# Mutations in a nanobody directed at a Hymenobacter peptidase M15C protein

The site on this peptidase M15C domain-containing protein from Hymenobacter posed a mixed chemical problem. A binder had to cover hydrophobic side chains interspersed with polar ones, while also meeting a loop of proline rings and exposed backbone.

Target sequence: MPAERAPPVLSAPQKMLQAARLAQAVPALAAGYVRALGRWQGDPVLRLVGRPIITECYRSAKRQDELYAQGRTAPGPIVTYKRGGESNHNVLPSVALDVAFLLPSGEVSWSGLLLSKFARLVKAADARVHWGGDWPGFKDRPHFELVR

Starting nanobody (VHH): QVQLVESGGGVVQPGRSLRLSCAASGSVSSINQMGWYRQAPGKQRELVASIDLKSGSTNYADSVKGRFTISRDNSKNTMYLQMNSLKPEDTAVYYCYAWRVSWDFLFTRLNKTYWGQGTQVTVSS

This is the structural model for those sequences.
């Protein structure tokens, strides 16, 4: 018998951290995310597949340099081509945020399919929001940023 | 925890080949990437090759491209570095590494790198 899936649920501490991360973003970006999240959670199919979560919003210049080193001077895959101070994450309030998904299993996922579906909702919510998955060169599918 | 054991280093003449092995044990299912760094005397450690364990994507330093091949045998949790056309400048201690990402309860990224003990490769006439 197939098991009925239920939407992933955040605990109270997890909800508090999501709100805290969202509060780091410029108001227009935060509003775009919230509207897209509402559309996702209102969708009878998408809400069962996963729950969008913010994994990072503001990121210090030092943290950015550590990420830049990854896949170069430090182990791990290359995840950015921006040094400290060069990323829209590196200012507060932040002009960027990163998204992943909490799955029904409790795992965190960076599914390109889920990210592209959420990106469609975010861009519909505010056309000034750009998705890193649309970049012509190095793609950064978790990444969303507000452009002028 | 992950433990890494390297083998296959040695002394060879220029133009010859060596194959390095790196056997991983412990919590190996959590590893996202493996690869090799090398460090020559008086130089900084540099990336030689890496392989993403999910996608199979490989990456190579320009200095070894076309001569070295990284591969894996998932059934044995072993990674290999085939080193062909060896040159004196390839002389170094070669270190296997394993890299993983995990997430805490609050979805904060945690990265961890595990290193092998190193194996000496010497290319001399």
């Amino acid at each position: 018998m197939p098991a009925e899936r239920a939407p992933p649920v955040l605990s109270a501490p997890q909800k508090m951290l999501q709100a805290a991360r969202l509060a780091q973003a410029v108001p227009a970006l935060a509003a775009g995310y919230v509207r897209a999240l509402g559309r996702w959670q209102g969708d009878p199919v998408l809400r069962l597949v996963g729950r969008p979560i913010i994994t990072e919003c503001y990121r210090s210049a030092k943290r950015q340099d550590e990420l830049y080193a990854q896949g170069r001077t430090a182990p791990g895959p290359i995840v950015t081509y921006k040094r400290g101070g060069e990323s829209n994450h590196n200012v507060l309030p932040s002009v960027a945020l990163d998204v992943a998904f909490l799955l029904p299993s409790g795992e965190v996922s960076w599914s390109g399919l889920l990210l592209s579906k959420f990106a469609r909702l975010v861009k519909a919510a505010d056309a000034r929001v750009h998705w890193g998955g649309d970049w012509p060169g190095f793609k950064d599918r978790p990444h969303f940023e507000l452009v002028r | 925890q992950v433990q890494l054991v390297e083998s296959g280093g040695g002394v060879v003449q220029p133009g010859r080949s060596l194959r390095l092995s790196c056997a991983a044990s412990g919590s190996v299912s959590s590893i996202n990437q493996m690869g090799w760094y090398r460090q020559a005397p008086g130089k900084q450690r540099e990336l030689v090759a890496s392989i993403d364990l999910k996608s199979g994507s490989t990456n190579y330093a320009d200095s070894v491209k076309g001569r070295f091949t990284i591969s894996r045998d998932n059934s044995k949790n072993t990674m290999y570095l085939q080193m062909n056309s060896l040159k004196p400048e390839d002389t170094a201690v070669y270190y296997c590494y394993a890299w993983r990402v995990s997430w805490d309860f609050l979805f904060t990224r945690l990265n961890k790198t595990y290193w092998g003990q190193g194996t000496q490769v010497t290319v001399s006439s």

All structures, and every judgment of whether a mutation raised, lowered or preserved binding, were computed rather than measured. Numbering is sequential along each chain and follows no antibody scheme.

Initially, binder CDR3 residues between Trp103 and Thr108 lay against a helix and nearby strands of the target. Binder Gln33, Tyr37, Tyr97, Trp99, Asn111, Thr113 and Trp115 met the target's Gln70–Pro77 loop. Each mutant was made from the best binder so far, called the reference, and compared with it. Mutations were carried forward only where stated.

## p.Phe105Leu/p.Leu106Tyr/p.Phe107Val

Binder Phe105 and Leu106 lay against the target helix around Pro13 and Gln14, and Phe107 reached a hydrophobic patch including target Ile53 and Leu102. With all three replaced, the mutant was predicted to bind far more weakly than the reference. It could not be placed reliably, and no single mutation could be blamed.

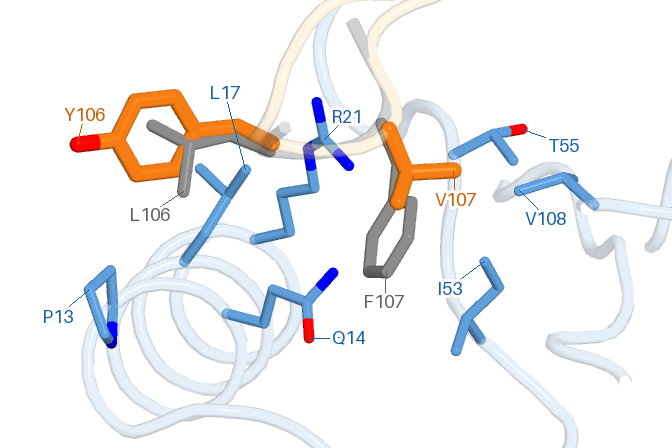
Mutations p.Leu106Tyr/p.Phe107Val near target Pro13, Gln14 and Ile53, with old side chains gray, new ones orange and target residues blue. The close-ups each come from a single predicted structure, whose polar contacts are dashed; the text counts only contacts that most of the models share.

## p.Phe107Asn

Asparagine replaced binder Phe107, which touched target Leu10, Gln14, Ile53, Leu102 and Val108. The predicted effect on binding was strongly unfavorable. Asn107 kept only target Val108, and binder Leu106 lost much of its helix contact. A small amide probably suited this largely hydrophobic patch poorly.

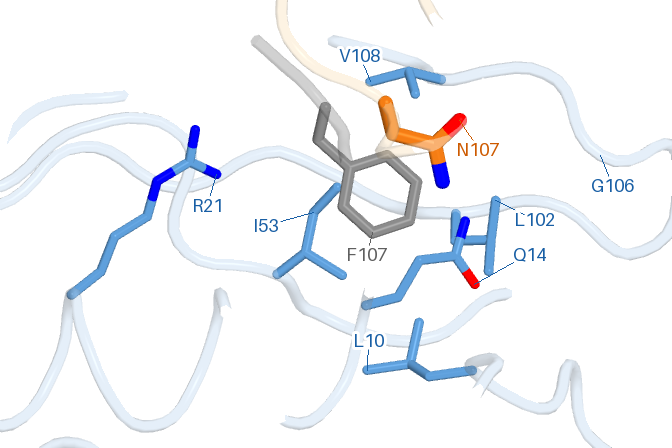
Mutation p.Phe107Asn beside target Ile53, Leu102 and Val108.

## p.Phe107Val

Valine replaced the same binder ring in that patch. The mutant was computed to be a probably worse binder. Val107 touched target Ile53 and Val108 and made a backbone hydrogen bond to Arg21, but lost Leu10, Gln14 and Leu102. It appeared suitably nonpolar but too short.

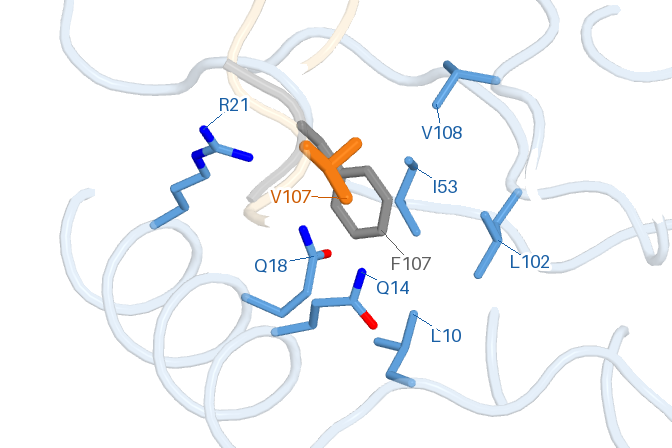
Mutation p.Phe107Val beside target Arg21, Ile53 and Val108.

## p.Tyr97Arg/p.Phe107Tyr/p.Thr113Tyr

Binder Tyr97 and Thr113 rested on target Pro75, while binder Phe107 occupied the hydrophobic patch. Changing all three left the predicted hold far looser. No dependable complex emerged, so the added charge, hydroxyl and bulk could not be assessed separately.

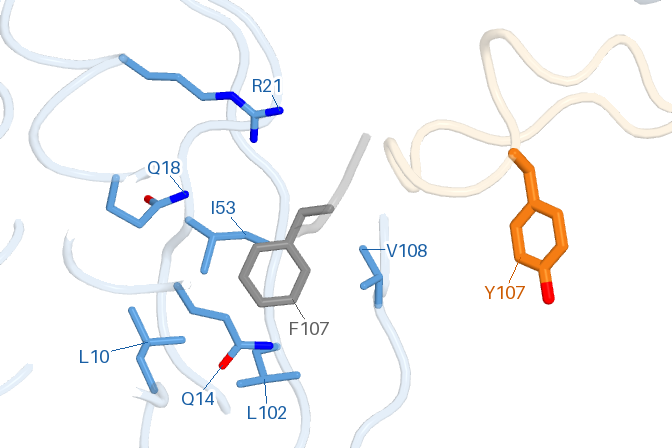
Mutation p.Phe107Tyr, overlaid on the earlier design's pose, near target Leu10, Ile53 and Leu102.

## p.Phe107Leu

Leucine replaced binder Phe107, whose ring spanned the patch from target Leu10 to Val108. This mutant was predicted to bind more strongly and became the reference.

Leu107 retained target Gln14, Ile53 and Leu102. Elsewhere, binder Val101 and Arg109 gained contact with target Trp110, and binder Tyr37 with target Thr73, although binder Leu106 lost its backbone hydrogen bond to target Arg21. Leucine may have supplied the reach that valine lacked while letting CDR3 settle differently than the ring allowed.

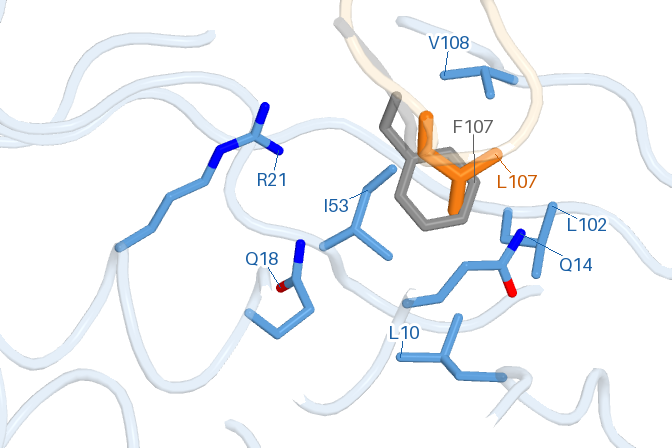
Mutation p.Phe107Leu beside target Gln14, Ile53 and Leu102.

## p.Leu107Asn/p.Thr108Glu

Binder Leu107 sat in the hydrophobic patch, and Thr108 hydrogen-bonded to target Arg21. The computed verdict on replacing both was strongly unfavorable. Asn107 made no lasting contact, and Glu108 lay near the similarly charged target Glu56. Lost hydrophobic burial and charge repulsion could both have contributed.

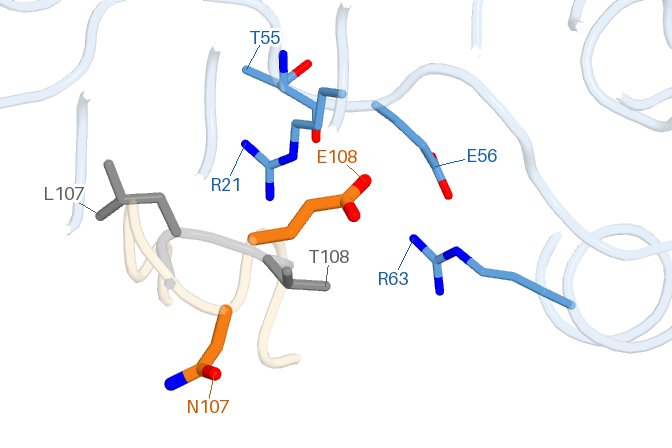
Mutations p.Leu107Asn/p.Thr108Glu near target Arg21 and Glu56, with the old binder overlaid on the new pose.

## p.Leu110Thr

Threonine replaced binder Leu110, a CDR3 residue without persistent target contact. The change was predicted to be probably neutral and was not retained. Thr110 also stayed clear of the target, which likely explained the tolerance.

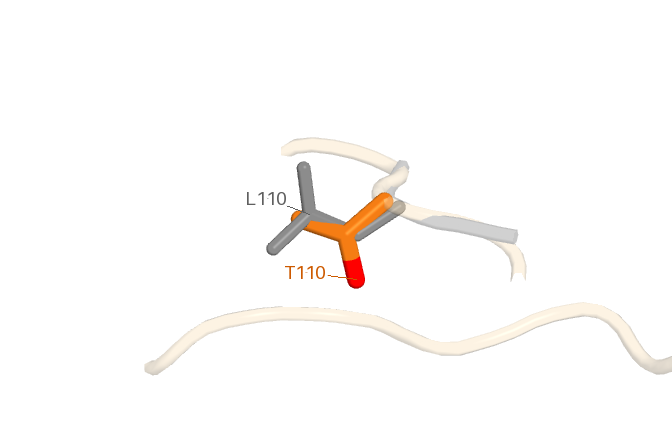
Mutation p.Leu110Thr, with no target residue near enough to draw.

## p.Asn59Arg/p.Trp99Asn/p.Val101Thr

In the binder, CDR2 residue Asn59 grazed target Gly71 and Ile78, Trp99 covered target Gln70 and Pro75–Pro77, and Val101 touched target Trp110. The three mutations greatly loosened the modelled hold, and no reliable pose was found. Removing the broad indole from the target loop was a plausible cause, though this mutant did not isolate it.

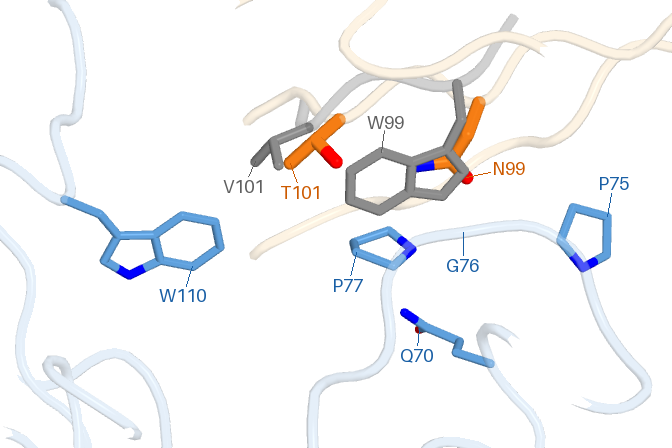
Mutations p.Trp99Asn/p.Val101Thr near target Pro75, Pro77 and Trp110.

## p.Phe105Glu/p.Arg109Pro/p.Asn111Thr

Binder Phe105 made a backbone hydrogen bond to target Gln14, Arg109 touched target Trp110 and lay near target Arg63, and Asn111 hydrogen-bonded to target Gln70. The triple mutant was predicted to bind more strongly and became the reference.

Glu105 preserved the backbone bond, Pro109 rested against target Thr55, and Thr111 had no stable partner. Relief of repulsion between the arginines, or stiffening of CDR3 by proline, may have helped, but the individual contributions were unresolved.

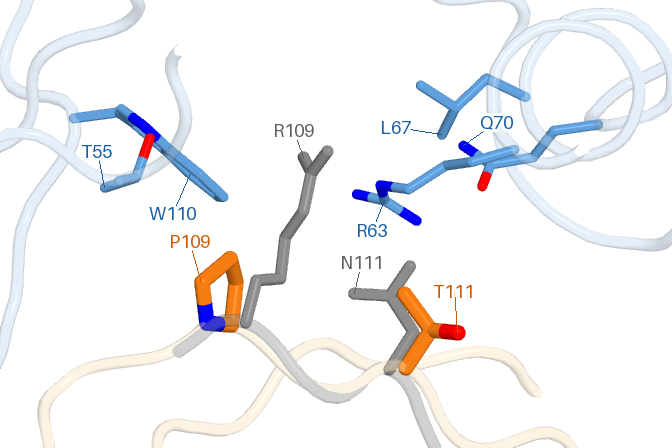
Mutations p.Arg109Pro/p.Asn111Thr near target Thr55, Arg63 and Gln70.

## p.Arg100Gln/p.Leu107Phe

Binder Arg100 lacked sustained target contact, whereas Leu107 met target Gln14, Ile53 and Leu102. The predicted effect of mutating both was unfavorable. Gln100 remained unengaged, Phe107 regained target Leu10 and Val108, and binder Leu106 recovered its bond to target Arg21. These gains did not explain the decline, which was nevertheless consistent with the earlier preference for leucine.

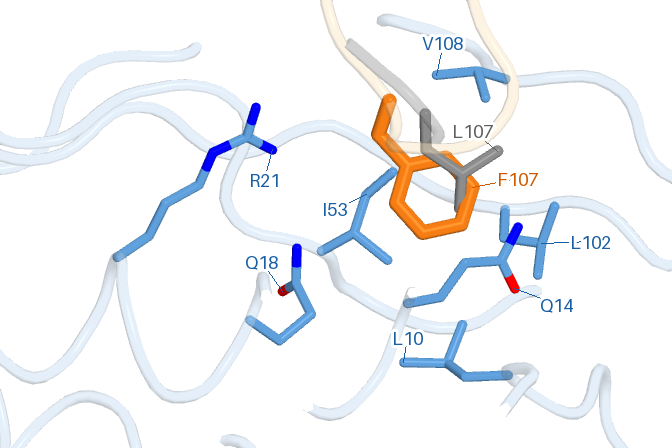
Mutation p.Leu107Phe beside target Leu10, Ile53 and Val108.

## p.Tyr97Leu/p.Glu105Asp

Binder Tyr97 lay against target Pro75, and Glu105 bonded through its backbone to target Gln14. The double mutant was computed to be probably a much worse binder, and its placement was uncertain. Losing an aromatic face against proline was one possible reason, although the shorter acid could not be excluded.

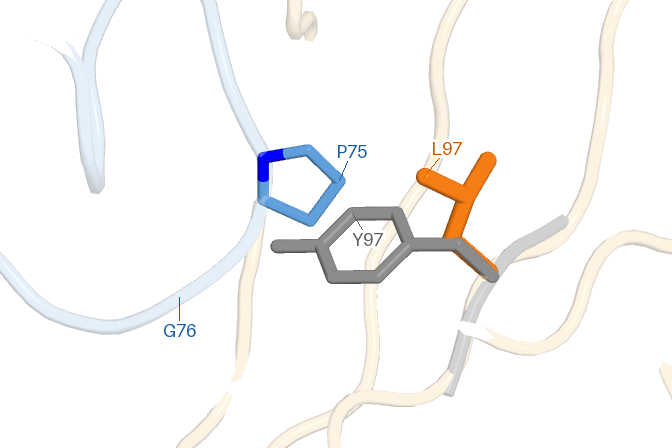
Mutation p.Tyr97Leu, overlaid on the earlier design's pose, near target Pro75 and Gly76.

## p.Val101Leu/p.Glu105His

Binder Val101 touched target Trp110, and Glu105 held the backbone bond to target Gln14. Together the mutations tightened the predicted hold, and this mutant became the reference. Leu101 and His105 kept the same partners, so the contacts offered no clear explanation. The larger leucine might have covered the target's indole more fully, but neither mutation was tested alone.

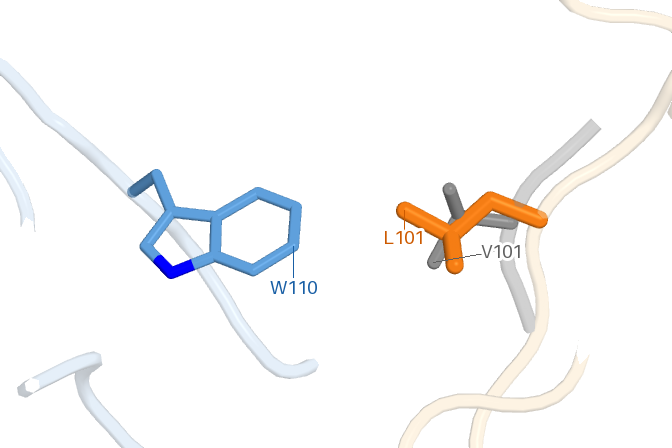
Mutation p.Val101Leu beside target Trp110.

## p.Leu106Asn/p.Leu107Ile

Binder Leu106 covered target Pro13 and Leu17, while Leu107 met target Gln14, Ile53 and Leu102. The mutant was predicted to bind far more weakly. Asn106 kept only target Leu17, and Ile107 packed only against target Ile53, adding a backbone bond to Arg21. Binder Leu101 and Trp103 also lost contacts. Polarity at 106 and branching close to the backbone at 107 may both have disturbed the fit.

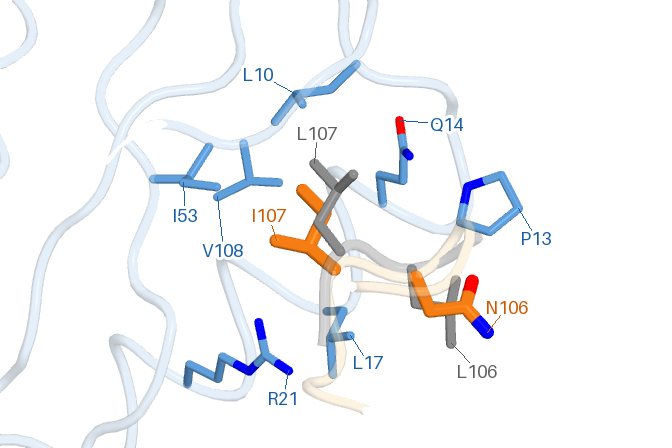
Mutations p.Leu106Asn/p.Leu107Ile near target Pro13, Leu17 and Ile53.

## p.Trp99Thr

Threonine replaced binder Trp99, which lay across target Pro75, Gly76 and Pro77. The computed effect was strongly unfavorable. Thr99 no longer reached target Pro77, although binder Asn32 and Gln33 now did. Binder Tyr37 lost its hydrogen bonds to the backbone of target Arg72 and Ala74, suggesting that the indole both covered the loop and kept it aligned with the framework.

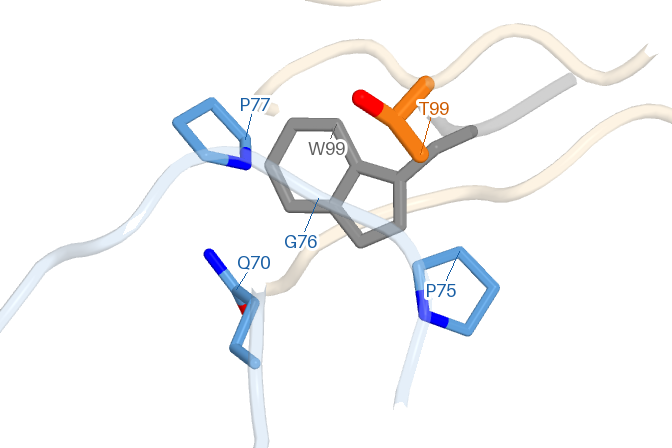
Mutation p.Trp99Thr beside target Pro75, Gly76 and Pro77.

## p.Trp103Met

Methionine replaced binder Trp103, which contacted target Thr55, Val108 and Trp110. The prediction marked this as probably a worse binder. Met103 retained the latter two partners but lost target Thr55. A flexible nonpolar chain apparently replaced only part of the indole's broad surface.

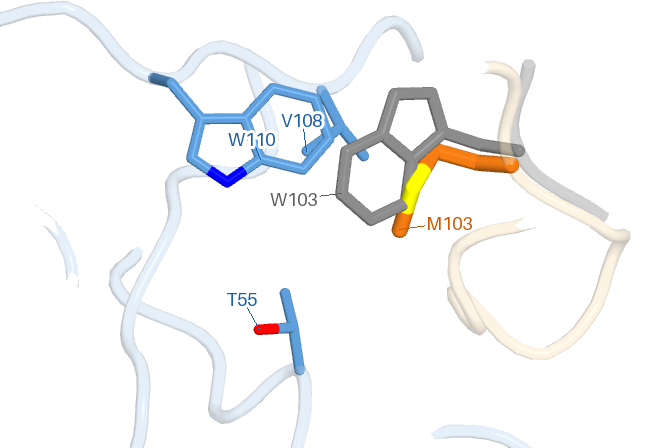
Mutation p.Trp103Met beside target Thr55, Val108 and Trp110.

## p.Trp103Leu/p.Leu107Phe

Binder Trp103 bridged target Thr55, Val108 and Trp110, and binder Leu107 occupied the adjacent patch. Replacing both left the predicted hold much looser. Leu103 reached only target Val108, while Phe107 recovered its wider footprint. Reduced coverage at 103 probably compounded the disadvantage of phenylalanine at 107.

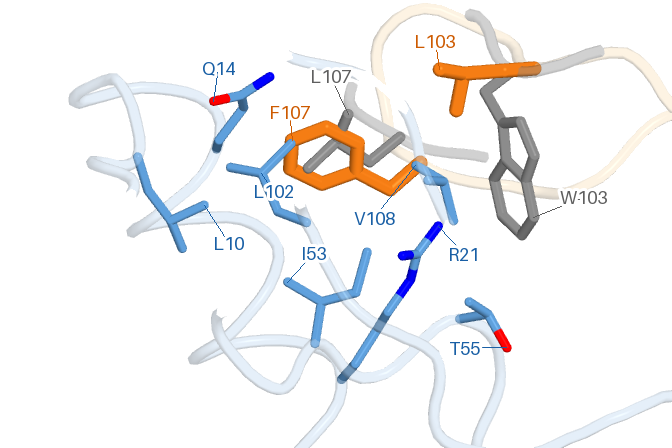
Mutations p.Trp103Leu/p.Leu107Phe near target Ile53, Thr55 and Val108.

## p.Gln33Ser/p.Trp103Phe

Binder Gln33, in CDR1, hydrogen-bonded to the backbone of target Gly76, and Trp103 covered target Thr55, Val108 and Trp110. The mutant was predicted to bind far more weakly. Ser33 touched target Gly76 without the bond, and Phe103 missed target Thr55. Binder Tyr37 also shifted a backbone bond from target Arg72 to Thr73. Both replacements may have been too short, though their effects were not separated.

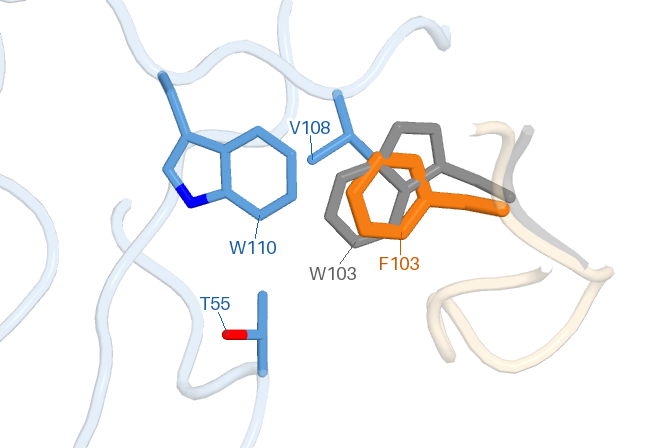
Mutation p.Trp103Phe beside target Thr55, Val108 and Trp110.

## The resulting design and what the predictions favored

The best design carried p.Val101Leu/p.Phe105His/p.Phe107Leu/p.Arg109Pro/p.Asn111Thr. It was predicted to bind far better than the starting nanobody, and its interface was modelled with confidence.

Final sequence: QVQLVESGGGVVQPGRSLRLSCAASGSVSSINQMGWYRQAPGKQRELVASIDLKSGSTNYADSVKGRFTISRDNSKNTMYLQMNSLKPEDTAVYYCYAWRLSWDHLLTPLTKTYWGQGTQVTVSS

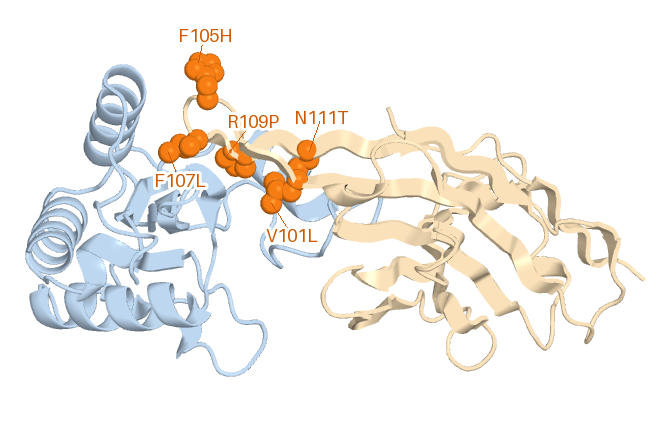
The final complex, with the target pale blue, the binder pale orange and side chains differing from the start as orange spheres.

Against the target's helix and strands, the predictions favored nonpolar side chains of particular shapes. At binder position 107, leucine surpassed phenylalanine despite touching less of the target, while valine and especially asparagine fell short. Position 103 did best with tryptophan, the only residue tried there that spanned target Thr55, Val108 and Trp110. Binder Leu101, Leu106 and the Thr108 bond to target Arg21 completed this face, although none was tested alone.

Against the target's proline-containing loop, the predictions favored the large ring of binder Trp99, accompanied by Tyr97 on target Pro75 and by Gln33 and Tyr37 bonding to the target backbone. Binder position 105, which bonded through its backbone, accommodated varied side chains, and position 110 tolerated threonine. The changes to avoid were smaller side chains at binder 99 and 103, short or polar ones at 107 and, more tentatively, like charges near target Glu56 or Arg63.